Editing a minibinder against an Acinetobacter LexA family protein

Target sequence: MPLCTPGTNINGTDTLCNYFYNVPSVQMEKLMTPFCFEFAKRLNQALDEAGIPQHGKSTILAKEIGVGVKAANKWINGETLPTVEKIVDIALFLKKSVSWLITGIDDDNDSRPDKEIAISRLAMARYAPVLSWVQAGVWTDMDSVVLSGDEEVLPLTPYAGKNSFYLTVKGESNFPEFEDGEKICIDPDFCLSDIQNGEMIVVRWDNKATFKALVVESDKLFLKALNPDWHPKIIEIPEGAVLVGKYAGSFIPPRRF

Starting binder: EEVEFAFRAPGEKKPDRVRISMEDEDTVVIEGPGSWFASNFAELIQSPEQFEALVRIVEKLQR

Backbone model:
Amino acid sequence: MPLCTPGTNINGTDTLCNYFYNVPSVQMEKLMTPFCFEFAKRLNQALDEAGIPQHGKSTILAKEIGVGVKAANKWINGETLPTVEKIVDIALFLKKSVSWLITGIDDDNDSRPDKEIAISRLAMARYAPVLSWVQAGVWTDMDSVVLSGDEEVLPLTPYAGKNSFYLTVKGESNFPEFEDGEKICIDPDFCLSDIQNGEMIVVRWDNKATFKALVVESDKLFLKALNPDWHPKIIEIPEGAVLVGKYAGSFIPPRRF
Amino acid sequence: EEVEFAFRAPGEKKPDRVRISMEDEDTVVIEGPGSWFASNFAELIQSPEQFEALVRIVEKLQR
């Protein structure tokens, strides 16, 4: 397994940040959040590397970006964040990648396109369509999916690759772990050999698709329903079945939490 | 105006909540556990129009 980068692990949890930055919000409207603080660290580092003296940081940034000095000062102090549009402007000014400023991680494809292209890439990469189980039943790859343009879109989970999509859980085969109506994110950029025993996957055969746990037993592969009362609880994966993808987290609307 | 939602990671039972609001047209406020989730959603918010689009998506699922 690859080692985790600072601030993340394979499950998408940042253990160090969770320990230090979990604060109540009720009285804390002006307190720095962990994200604002980490962004400010990178912003200050970039300003230092650009040779901008400490006492001039807010004024020079404000002038260059076209904002009020108070707004720039809040960003530098970790109180608030710029919008993505302003982050792109800051990255261009300081000759840093947008990805590095936002996340601390450089993107290997970080050549500096113009601002509209950079913004469009970010917007497209952060939403995924909700597809039907019929579409999952005939899945081959994302490029082959015919989208009407009216598909529901949801924010992509932080655990999923850019080719991921959502399905809506139907029925109770995985109740109570997965409830009817839950939006599950499916990442198709895996081979079956990448899937660990017990991980949730979508497989298809005969234009049908199902969401189940993979069970690996004696060189055979099985699908297991998580509902203890479900029948049949375990089935062998049919010959000719195709992996559609791996479960990459759920989107949870406010009324469910 | 504020948008709120959550993600549940694979293998986890409890979702991680995210709250996002616009302080003004140039400034976003993000609150929540784990800076990683917040930073991913900062990339989605480019302007007041994008923030409103996210609000509508979340509100549709509330009904």

All structures and binding effects here were calculated, and only experiments could confirm them.

Step 1 was P10M/P15V/R63Q. Binder loop residue P10 rested against target Y159, Y247, A248 and G249, while P15 grazed target I252 and F257, and R63 grazed target R255. The edits were predicted to destabilize the complex severely and were dropped. No reliable pose emerged. Methionine may have fitted poorly where the compact proline sat, but its effect was not isolated.

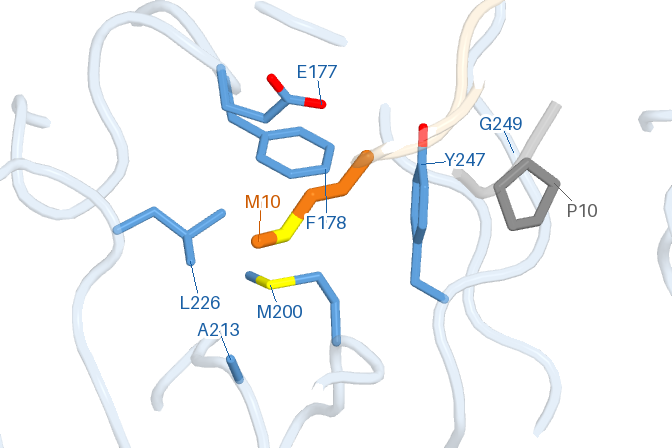
P10M on the earlier pose, old side chain gray and new orange, with target residues including F178, Y247 and G249 in blue. Dashes in these pictures mark polar contacts in a single prediction; some don't hold up in repeat predictions, and the text doesn't count them.

Step 2 applied A6S/F7I/L54F to the starting design. In the binder's first strand, A6 paired backbones with target I252 and touched F257, and F7 lay against target P155 through P158 and F251. L54, in the second helix, touched target P155. By the model, this variant was more likely to bind, and it became the best design so far. S6 kept the pairing and packed against I252, but I7 and F54 made only glancing contacts. The pose shifted, bringing binder K60 into a salt bridge with target E152, so the gain may have come from repositioning.

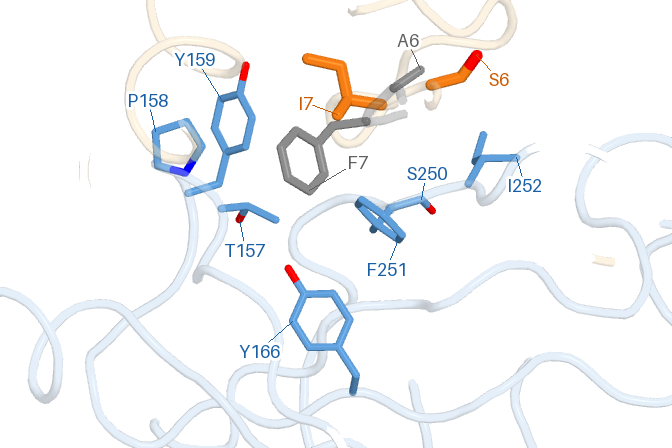
F7I and A6S beside target T157, P158 and S250 through I252.

Step 3 tried I57Q/K60R in the second helix, where I57 skimmed target E152, V153 and L154, and K60 paired with E152. The edits were predicted to stabilize the complex and were carried forward. Q57 hydrogen-bonded to E152 and the V153 backbone, while R60 preserved the salt bridge. An amide probably suited these polar groups better than isoleucine did, although either edit could have contributed.

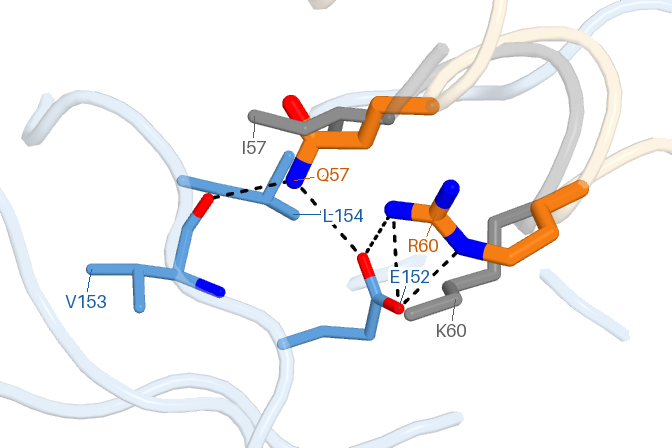
I57Q and K60R with target E152, V153 and L154.

Step 4 was E4A/K13I/P15L. Binder strand residue E4 lightly touched target P254; in the following loop, K13 brushed target E177 and P15 rested on target I252. Binding became far less likely in the model, and the edits were discarded. Without a dependable pose, the contacts could not explain the loss.

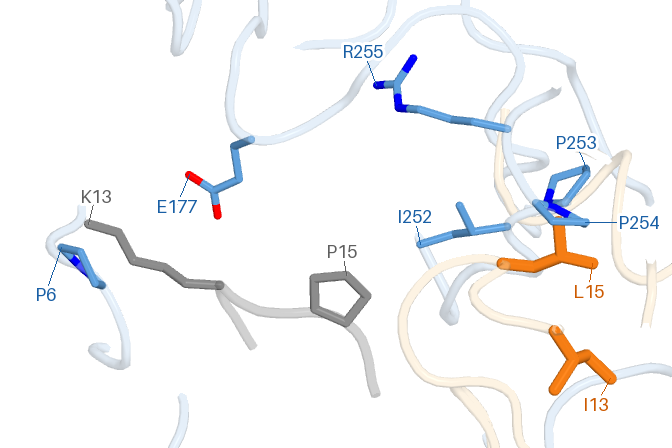
K13I and P15L on the earlier pose, near target E177 and I252 through R255.

Step 5 combined F37Y/R60E. F37, in the binder's first helix, touched target T157, and R60 paired with target E152. The pair was predicted to destabilize the complex and was not kept. Neither new residue held a lasting contact, and binder Q57 lost its hydrogen bond to E152. Placing an acid near another acid was a plausible cause, though tyrosine may also have mattered.

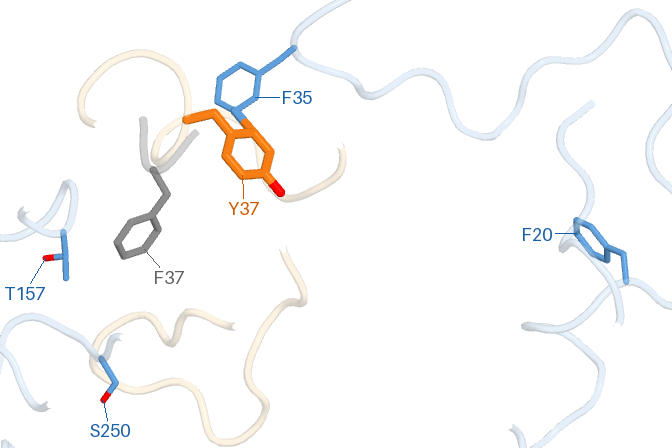
F37Y with target F20, F35, T157 and S250.

Step 6, E12D/S35E, changed a binder loop residue and a first-helix residue, neither in regular contact with the target. Predicted binding was essentially unchanged, so the best design so far stood. D12 grazed target E177 and E35 met target P34 and F35, while binder E43 lost its salt bridge to target R126. These changes may have offset each other.

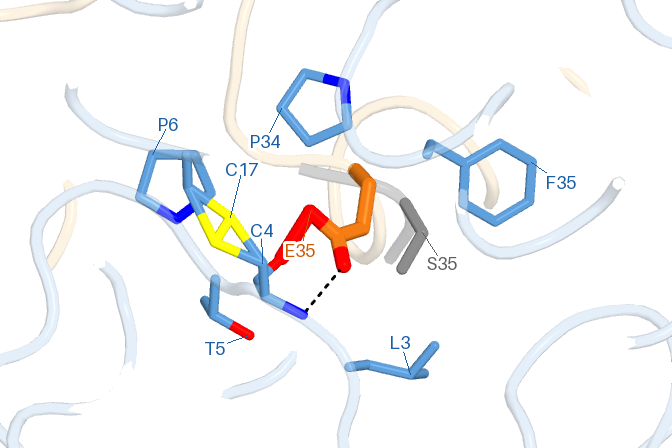
S35E near target residues including P34 and F35.

Step 7 made the single edit Q57Y, replacing the glutamine that hydrogen-bonded to target E152 and V153. The variant was less likely to bind, by the model, and Q57 stayed. Tyrosine lay against target E152 and L154 but made neither bond. Together with the earlier isoleucine, this suggested that well-placed hydrogen bonding mattered more here than bulk.

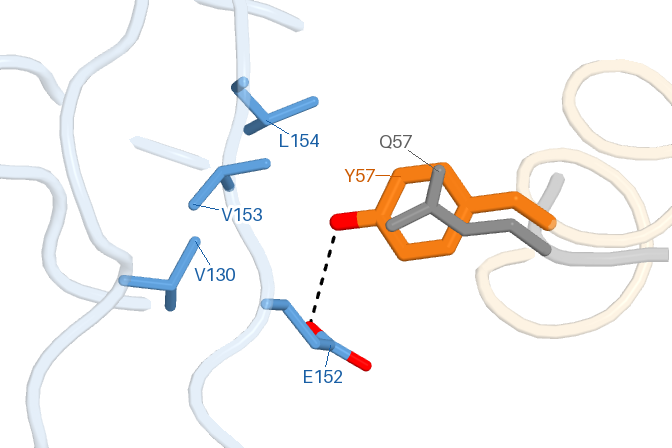
Q57Y with target V130 and E152 through L154.

Step 8 was P33I/S35N/Q62L. Binder P33, in a loop, and S35 had no persistent partners, while Q62, near the C terminus, touched target P254. A large destabilization was predicted, and the edits were rejected. N35 reached target P34 and L62 spread across target P253, P254 and R256. However, binder Q57 and R60 lost their polar links to target E152, and binder N40 lost its hydrogen bond to the target L156 backbone. Extra packing apparently could not replace those bonds.

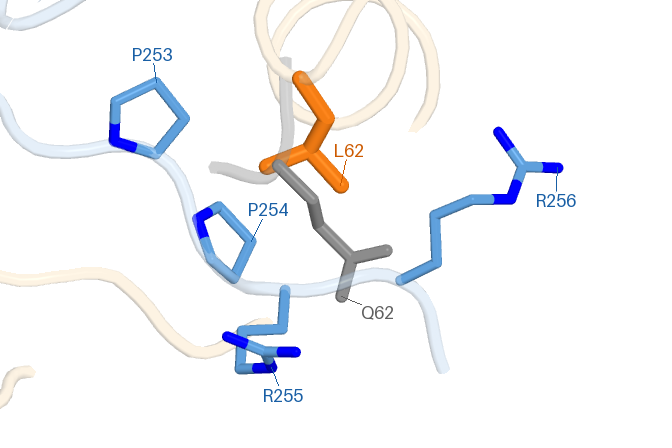
Q62L beside target P253 through R256.

Step 9 tried L44T in the first helix, where leucine contacted target Y127 and P155. The model found binding about equally likely, and L44 remained. Threonine hydrogen-bonded to Y127, perhaps compensating for the lost nonpolar contact.

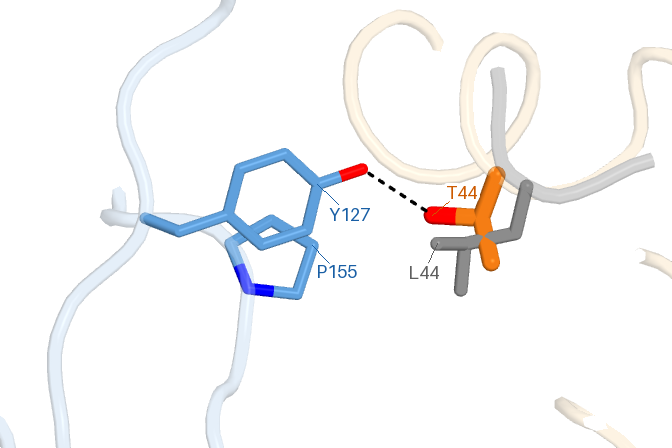
L44T with target Y127 and P155.

Step 10 was F5L/R60H. Binder strand residue F5 lay against target F251, and R60 formed the salt bridge to target E152. The edits were predicted to destabilize the complex greatly and were abandoned. No trustworthy pose was available. Leucine lacks the aromatic ring and histidine is mostly uncharged at neutral pH, so either interaction could have suffered.

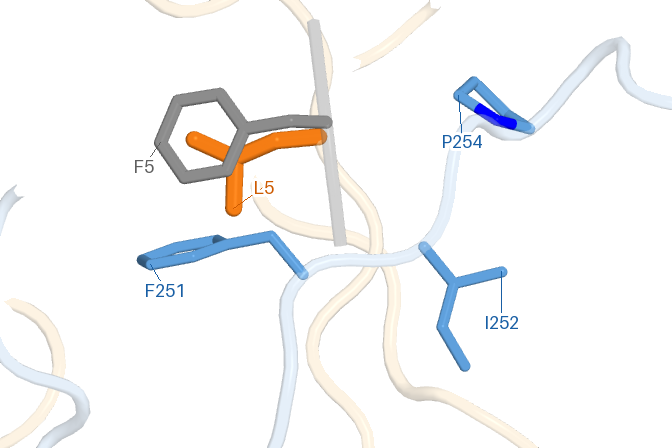
F5L with target F251, I252 and P254.

Step 11 paired A9M/T27I. Binder loop residue A9 touched target Y159, and T27, in the third strand, hydrogen-bonded to target W75 and touched T80. Predicted stability hardly moved, and neither edit was retained. In a shifted pose, M9 met target P158 and I27 had no regular partner, suggesting that the W75 bond was dispensable in this arrangement.

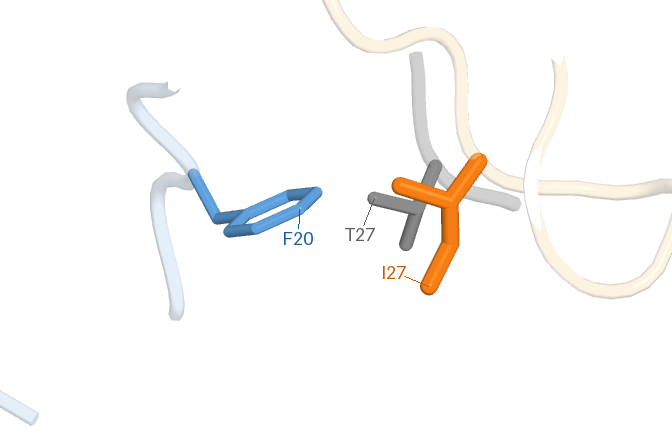
T27I near target F20, with the old binder laid onto the new pose.

Step 12 was R19F/F41L/Q62K. In the binder, second-strand R19 grazed target M28, first-helix F41 contacted target P155 and F251, and Q62 touched target P254. The modelled complex was about as stable as before, so the edits were set aside. F19 had no stable contact, L41 kept only P155, and K62 added target R256, which also formed a salt bridge with binder E59. Gains near the tail may have balanced the lost aromatic contact.

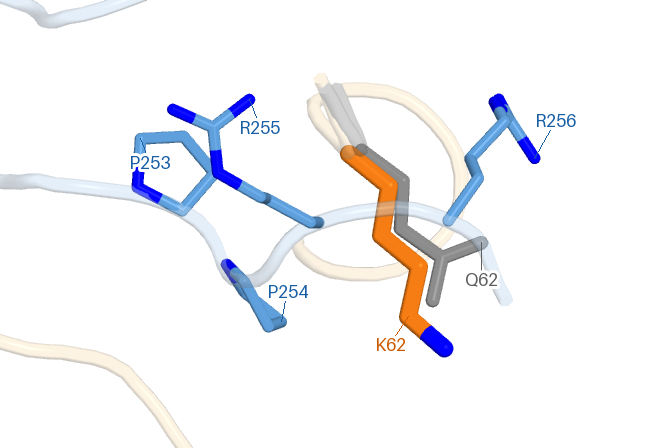
Q62K beside target P253 through R256.

Step 13 tried E12H/R19A. Binder E12 had no consistent partner, and R19 only brushed target M28. The prediction was again level, leaving the best design so far in place. H12 skimmed target E177 and A19 made no lasting contact, consistent with both positions being peripheral.

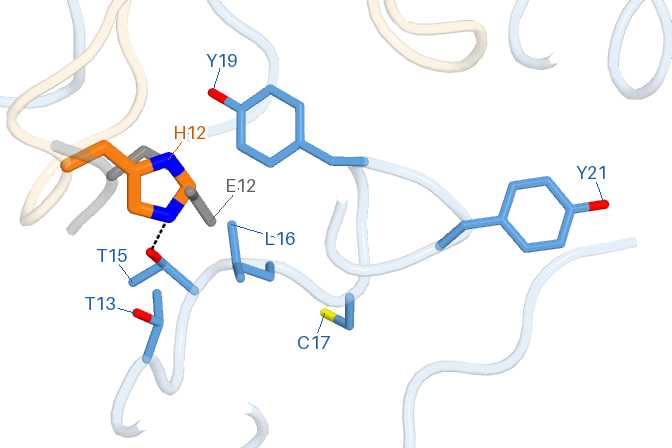
E12H with target residues including L16, Y19 and Y21.

Step 14 made F37L, at the first-helix position touching target T157. The edit was predicted to stabilize the complex and was adopted. L37 settled against target F35 as the pose shifted. Binder F41 also reached F35, W36 reached target P155, and A38 reached target T103, although binder E23 lost its salt bridge to target K74. The smaller side chain probably let the helix seat more favorably.

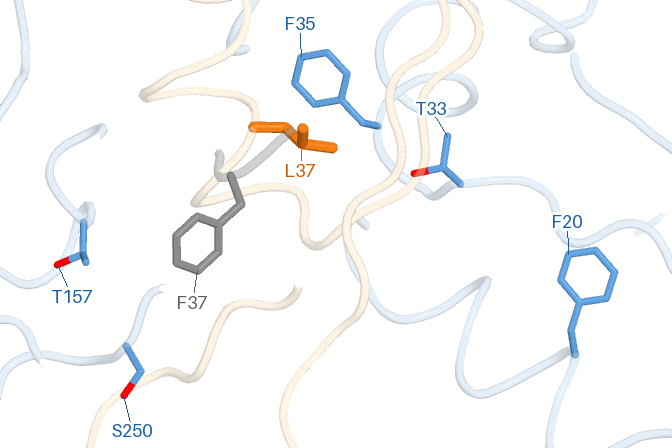
F37L with target residues including T33, F35 and T157.

Step 15, L37I, altered the leucine now resting on target F35. By the model, binding was about as likely as before, and L37 was kept. Isoleucine held the same contact; binder F41 lost F35, while binder I30 gained a backbone hydrogen bond to target T33. The site seemed to accept either branched shape.

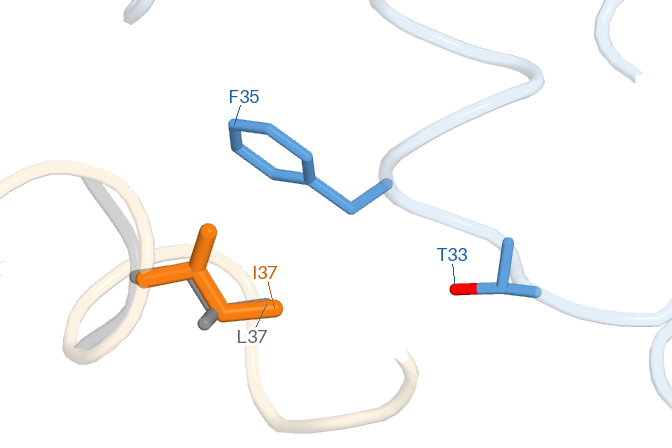
L37I with target T33 and F35.

Step 16 was E4D/S47T. Binder E4 grazed target P254, and loop residue S47 had no regular partner. The model made this variant less likely to bind, and it was dropped. Contacts at the edited positions were unchanged, but the pose moved, and binder D26 lost its backbone pairing with target T83 and its packing against V67 and K86. That loss may explain the outcome, though how the edits caused it was unclear.

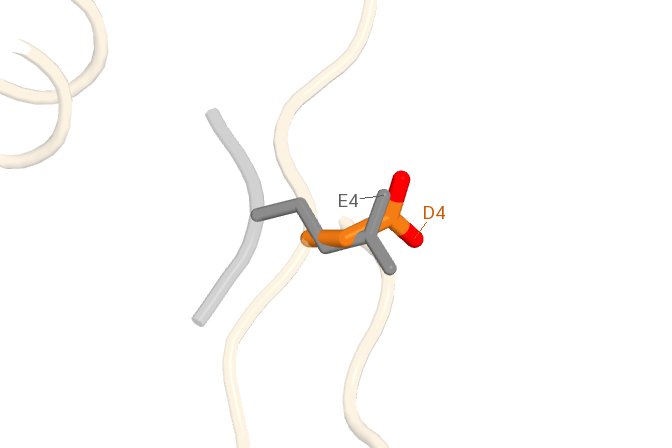
E4D, with no target residue close enough to draw.

The best design overall came from step 14, carrying A6S/F7I/F37L/L54F/I57Q/K60R. By the model, it was far more likely to bind than the start, with a confidently predicted interface.

Final binder: EEVEFSIRAPGEKKPDRVRISMEDEDTVVIEGPGSWLASNFAELIQSPEQFEAFVRQVERLQR

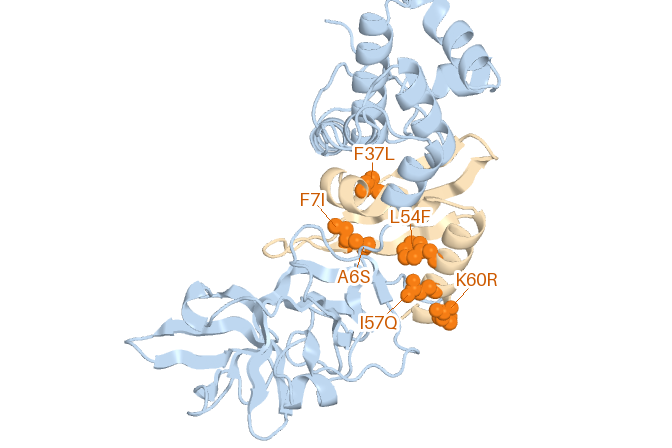
The final complex, target pale blue and binder pale orange, with side chains that differ from the start as orange spheres.

The predictions favor a binder that pairs backbones with two target regions: binder S6 and R8 with target I252 and S250, and binder D26 and V28 with target T83 and L81. Salt bridges from R8 to target E182 and from D26 to target K86 accompany these pairings. The clearest side-chain preferences are a medium aliphatic residue at binder position 37, facing target F35, and glutamine at 57, bonding to the target V153 backbone. Combined edits also suggest keeping a positive charge at 60 for target E152, an aromatic ring at 5 for target F251, and proline at 10 for target Y159 and Y247. Binder positions 12, 19 and 44 tolerated the replacements tried. The predictions disfavor aromatic bulk at 37 or 57, and added packing that comes at the cost of the polar contacts around target E152.